# Nanobody substitutions against an Asp23/Gls24 family protein

The target is an Asp23/Gls24 family envelope stress response protein from Chloroflexota.

Target sequence: MSETNPLGNIFVSHRAIASIAHMAAIESYGVVGLAAKNLAEDLANKIVKDPSKGVEVEFKDDGIIVDLYIIVEYGTRIKMVTSSVAENVRYQIEKWLELPVKEVNVHVRGLRISDTD

Starting nanobody, numbered sequentially along the chain: QVQLQESGGGLVQAGGSLTLSCAVSGLTLSKAVMGWFRQAPGKEREFVAAIVPLFELIYYTDSVKGRFTISRDNAKNTVFLQMNSLKPEDTAVYYCAAYGISKGPGLKEPEQYDYWGQGTQVTVSS

Folding the sequences together gives this model.
Amino acid sequence: MSETNPLGNIFVSHRAIASIAHMAAIESYGVVGLAAKNLAEDLANKIVKDPSKGVEVEFKDDGIIVDLYIIVEYGTRIKMVTSSVAENVRYQIEKWLELPVKEVNVHVRGLRISDTD
Amino acid sequence: QVQLQESGGGLVQAGGSLTLSCAVSGLTLSKAVMGWFRQAPGKEREFVAAIVPLFELIYYTDSVKGRFTISRDNAKNTVFLQMNSLKPEDTAVYYCAAYGISKGPGLKEPEQYDYWGQGTQVTVSS
């Protein structure tokens, strides 16, 4: 018997949710990567590798609230990108974890201007 | 290129234990969903257990909960199925399977899995 997800919601860690959200976000068209919530201004557009650095999770009585901090490809329609990310993140969390998602808030922290990547 | 190799099957009396191993090459466990399925004669292949290391998730079919434990050793790129309190109805060929995590959930469906081992026979005598 595993403690990681015996009934789902009670034992789900921030790291599990953050990892799912991270993967869902970077799969979305127009997303370059995630950024840290607390960016120093001279580190703008810094892509983080650790999912827990760009995803915040809050547990509420009626579900969870997820905050993502993304870097978007320059020249994309930002409102469409953020809506698509929010939809995909909600879908993946609910499908993998069977966990109600109350809110997905997507914050754009930077734009990738270079075409080299 | 991806290869899965099961071992540890055999004949055991009811109430006994076995540990199955699945050695994985060509695929990193942190990017995969790893599953165990079983198929008894004349029956369809059925889901037993799965582990998703990247998300730290583990799933079991109801009939094995509390008796079977799936685990992994990332350094050895190996997945295990510890089977305790075995029953004659656990008799089957056990298969290790994998698919890339970006393909999505659906881990209980055999059709979701792209890579399969050869299978190892587990026989539980009454």

All structures here are predicted, and every binding outcome is computed from them rather than measured.

## 1. p.Ile101Phe/p.Ser102Arg

This CDR3 pair is expected to reduce affinity relative to the starting parent. There, Ile101 rests against target Met23 and Trp96, while Ser102 grazes target Glu27. Arginine could in principle pair with that glutamate, but the variant cannot be placed reliably, leaving the cause unclear.

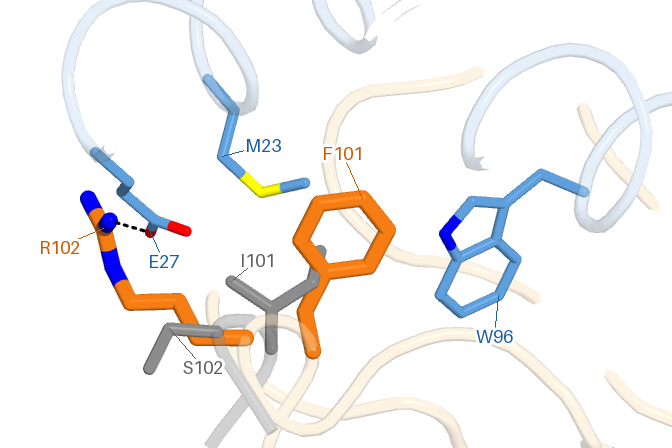
Binder p.Ile101Phe/p.Ser102Arg with target Met23, Glu27 and Trp96; old side chains are gray, new ones orange and target residues blue. Dashes in these pictures mark polar contacts in a single prediction; the description keeps to bonds found in a majority of the models.

## 2. p.Ser102Tyr/p.Pro105Met

Predicted affinity falls sharply with these CDR3 substitutions. The parent's Pro105 lies against target Lys95 and Trp96. Methionine lacks proline's backbone constraint and tyrosine adds bulk near target Glu27, but the uncertain pose implicates neither in particular.

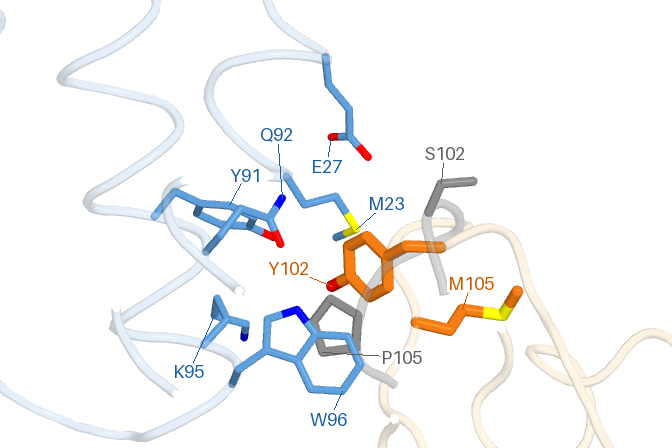
Binder p.Ser102Tyr/p.Pro105Met overlaid on the parent's pose, with target Met23, Glu27, Lys95 and Trp96.

## 3. p.Tyr99Glu/p.Pro105Ile

The predicted effect is strongly negative. Binder Tyr99, at the fringe of target Trp96, becomes acidic, and a branched side chain replaces the proline beside it on the same target residue. No dependable pose emerges to show which matters.

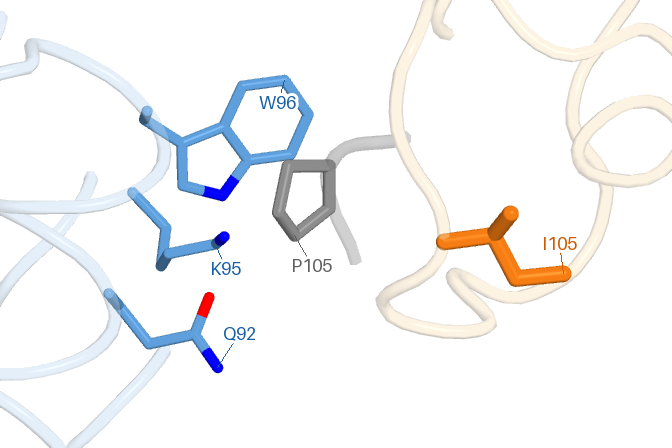
Binder p.Pro105Ile overlaid on the parent's pose, with target Gln92, Lys95 and Trp96.

## 4. p.Leu57Thr/p.Tyr99Ser

These substitutions are expected to reduce affinity greatly. In CDR2, the parent's Leu57 makes a hydrophobic contact with target Leu97. Two smaller, polar side chains may cover Leu97 and Trp96 poorly, although the variant's placement is unresolved.

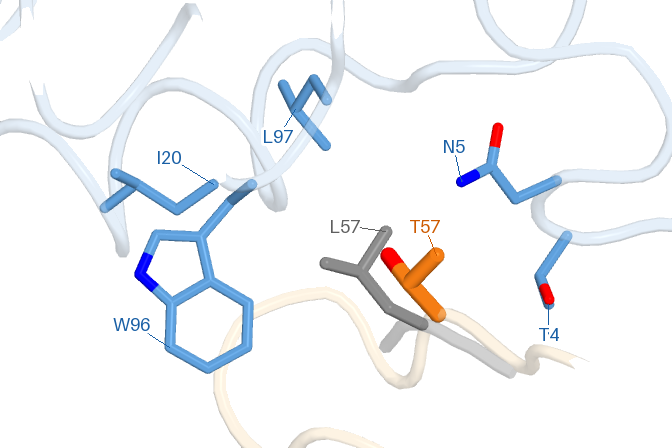
Binder p.Leu57Thr overlaid on the parent's pose, with target Ile20, Trp96 and Leu97.

## 5. p.Ser102Ile/p.Gly104Glu

Predicted affinity drops steeply. Binder Ser102 and Gly104 only skim target Glu27 and Trp96, respectively. Larger residues might crowd CDR3 or restrict its backbone, but there is no trustworthy pose to confirm this.

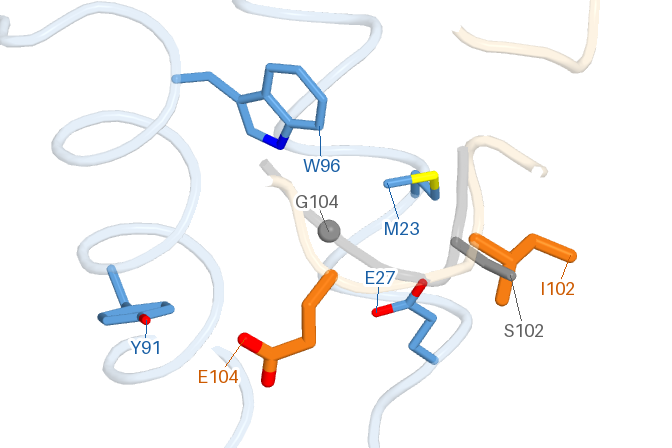
Binder p.Ser102Ile/p.Gly104Glu overlaid on the parent's pose, with target Met23, Glu27, Tyr91 and Trp96.

## 6. p.Leu54Ser/p.Leu57Val

Shortening both CDR2 leucines has a large negative predicted effect. In the parent, Leu54 brushes target Ser19 and Leu57 meets target Leu97. Valine remains hydrophobic but may lack the reach; the binding arrangement is again uncertain.

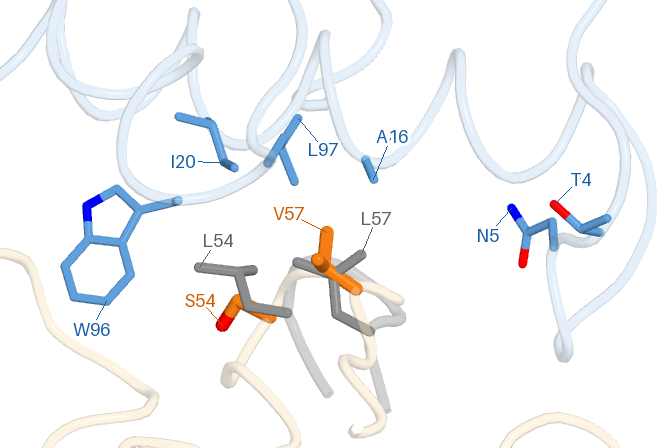
Binder p.Leu54Ser/p.Leu57Val with target Ala16, Ile20, Trp96 and Leu97.

## 7. p.Ile58Thr/p.Ser102Met

Predicted affinity falls. The parent's Ile58, in CDR2, has no consistent target contact, and Ser102 has only a marginal one with target Glu27. These contacts do not explain the loss, and the variant has no reliable pose.

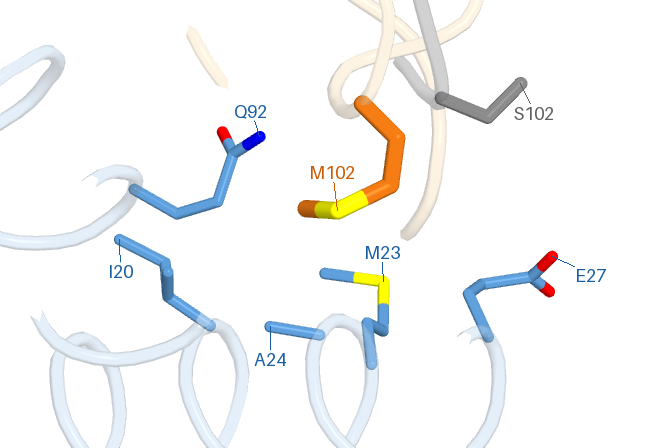
Binder p.Ser102Met with target Met23, Ala24 and Glu27.

## 8. p.Glu56Tyr/p.Pro105Tyr

This pair is expected to enhance affinity, and the design becomes the parent. In CDR2, Glu56 only grazes target Arg15, whereas Tyr56 lies against it, as suits an aromatic ring beside arginine's long, flat-ended side chain. Tyr105 keeps proline's contacts with target Lys95 and Trp96. The pose shifts, and binder Tyr59 settles against Trp96, so the gain cannot be assigned to one substitution.

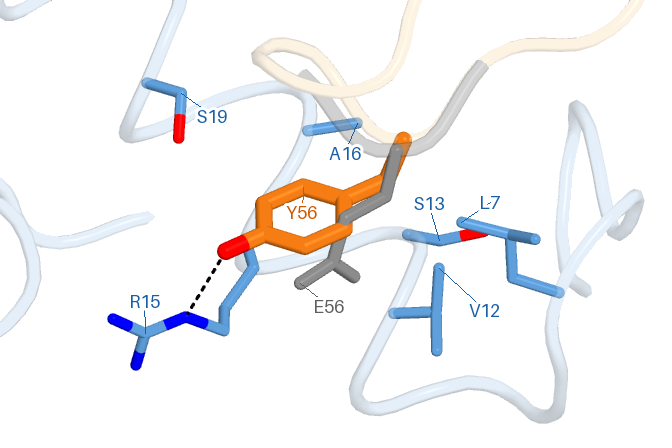
Binder p.Glu56Tyr with target Arg15, Ala16 and Ser19.

## 9. p.Tyr56Glu/p.Ile58Thr

Against the new parent, predicted affinity falls sharply. Binder position 56 loses target Arg15, and position 58 loses its faint contact with target Pro6 and Leu7. The pose moves: binder Phe55 leaves target Ile20, Met23 and Trp96 for Arg15 and Ala16. A new backbone hydrogen bond from binder Tyr105 to target Gln92 apparently cannot offset leaving that hydrophobic patch.

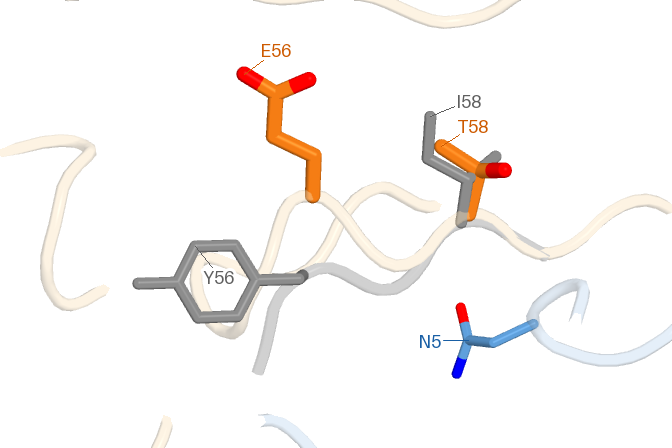
Binder p.Tyr56Glu/p.Ile58Thr with target Asn5, the parent laid onto the new pose.

## 10. p.Tyr56Glu/p.Ile58Glu

The predicted effect is negative. Binder Glu56 forms a salt bridge with target Arg15, while Glu58 lacks isoleucine's light contact with target Pro6 and Leu7. An exposed charge pair may be worth less than tyrosine's packing, though position 58 could also account for the decline.

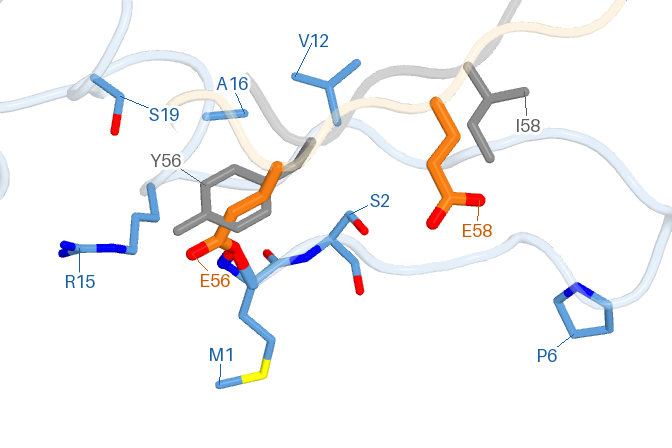
Binder p.Tyr56Glu/p.Ile58Glu with target Pro6, Arg15 and Ser19.

## 11. p.Tyr105Pro/p.Leu107Trp

Predicted affinity rises, making this design the parent, with Tyr56 retained. The restored Pro105 still meets target Lys95 and Trp96. Further along CDR3, Leu107 hardly reaches Trp96, whereas Trp107 contacts both it and target Glu98. Binder Val33, in CDR1, gains packing against Trp96 as Tyr59 loses it. The broad indole plausibly improves coverage, but the proline may contribute too.

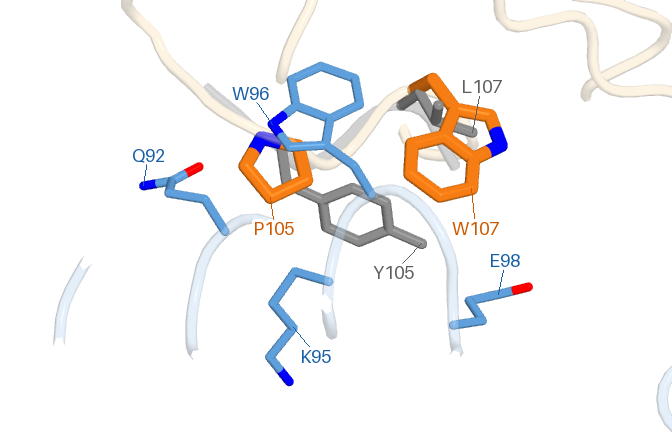
Binder p.Tyr105Pro/p.Leu107Trp with target Gln92, Lys95, Trp96 and Glu98.

## 12. p.Ile58Phe/p.Gly104Asp

These substitutions are expected to reduce affinity. Binder position 58 trades a slight contact with target Leu7 for packing against target Met1. Asp104 hydrogen-bonds to target Tyr91, where glycine only skimmed Trp96. The added contacts do not explain the decline; a mobile chain end may offer little, and glycine's flexibility may be missed.

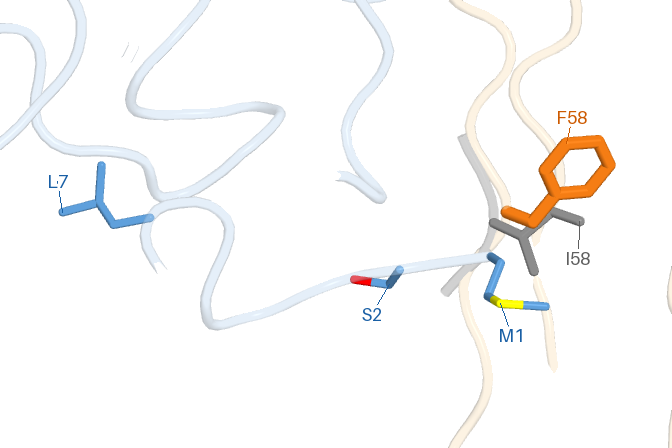
Binder p.Ile58Phe with target Met1, Ser2 and Leu7.

## 13. p.Ile58Ala/p.Trp107Val

Predicted affinity drops heavily. Binder Val107 scarcely reaches target Trp96 and loses tryptophan's contact with Glu98, while Ala58 no longer brushes target Leu7. The backbone hydrogen bond from binder Leu54 to target Ser19 also disappears. This supports a large side chain at 107 without isolating its effect.

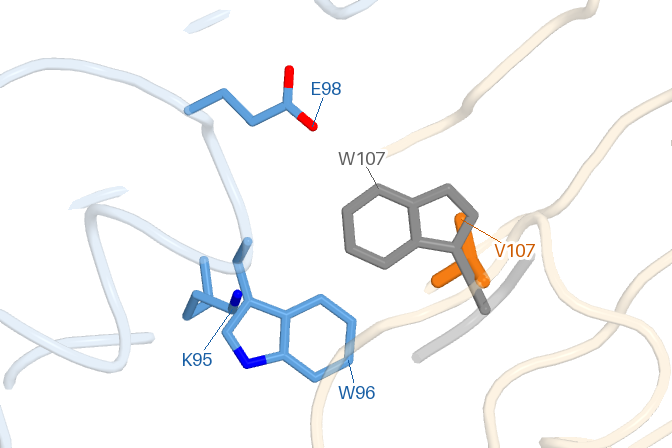
Binder p.Trp107Val with target Lys95, Trp96 and Glu98.

## 14. p.Leu57Ile/p.Gly104Arg

The predicted effect is strongly negative. Binder Ile57 preserves leucine's contacts with target Trp96 and Leu97. Arg104 replaces glycine's slight Trp96 contact with a hydrogen bond to target Tyr91, but binder Trp107 loses target Glu98. A side chain at 104 may disturb CDR3, although isoleucine's different branching could also matter.

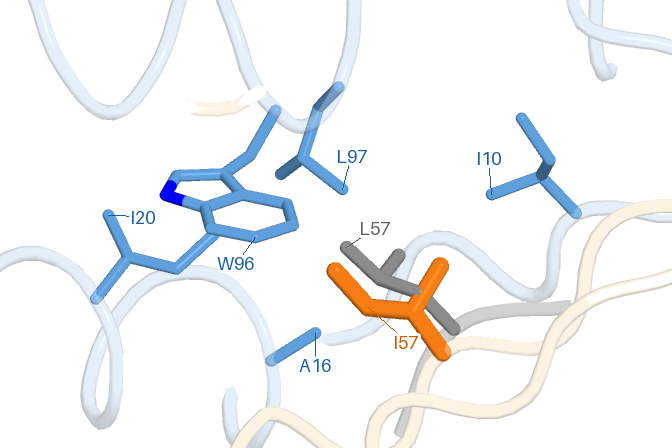
Binder p.Leu57Ile with target Ile20, Trp96 and Leu97.

## 15. p.Tyr99Arg/p.Gly100Asp

This CDR3 pair is expected to enhance affinity and is carried forward. Binder Arg99, like tyrosine, only grazes target Trp96, and position 100 has no consistent contact before or after. Binder Pro105, however, gains contacts with target Tyr91 and Gln92. The benefit therefore seems indirect, perhaps arising from a better-seated loop.

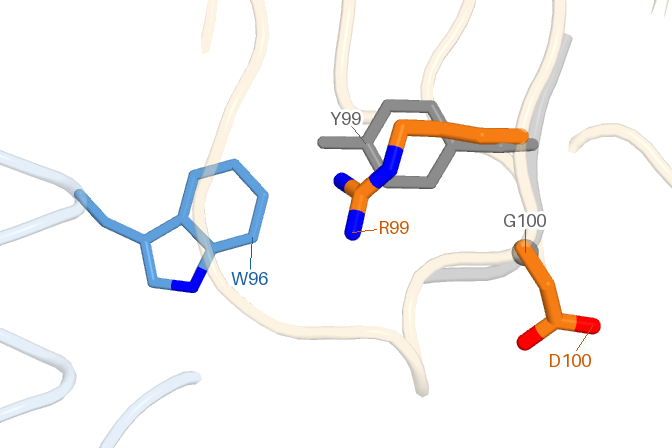
Binder p.Tyr99Arg/p.Gly100Asp with target Trp96.

## What the target wants from a binder

Design 15 is the best overall, with a confidently modelled interface and much higher predicted affinity than the start. It carries p.Glu56Tyr/p.Tyr99Arg/p.Gly100Asp/p.Leu107Trp.

Final sequence: QVQLQESGGGLVQAGGSLTLSCAVSGLTLSKAVMGWFRQAPGKEREFVAAIVPLFYLIYYTDSVKGRFTISRDNAKNTVFLQMNSLKPEDTAVYYCAARDISKGPGWKEPEQYDYWGQGTQVTVSS

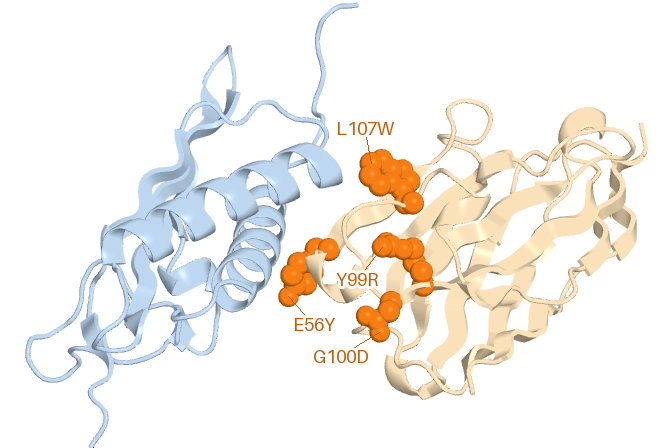
The final complex, with the target pale blue, the binder pale orange and side chains that differ from the start as orange spheres.

The predictions favor surrounding target Trp96 with nonpolar side chains from all three CDRs: Val33, Val52, Phe55, Leu57, Ile101, Pro105 and Trp107. Binder Phe55 also covers target Ser19, Ile20 and Met23, while Leu57 reaches target Leu97. At the edges, they favor an aromatic at binder 56 against target Arg15, proline at 105 against target Tyr91, Gln92 and Lys95, and a large ring at 107 beside target Glu98.

Polar links complete the modelled interface: the binder's Leu54 backbone to target Ser19, Tyr59 to the target's Trp96 backbone, and Lys108 to target Glu98 through a salt bridge. Binder Arg99 and Asp100 are favored together, apparently for loop support.

The predictions argue against replacing binder Leu57, Ile58, Ser102 or Gly104, shrinking Trp107, or trading packing for an isolated polar contact. Because every design carries two substitutions, these position-specific preferences remain inferences.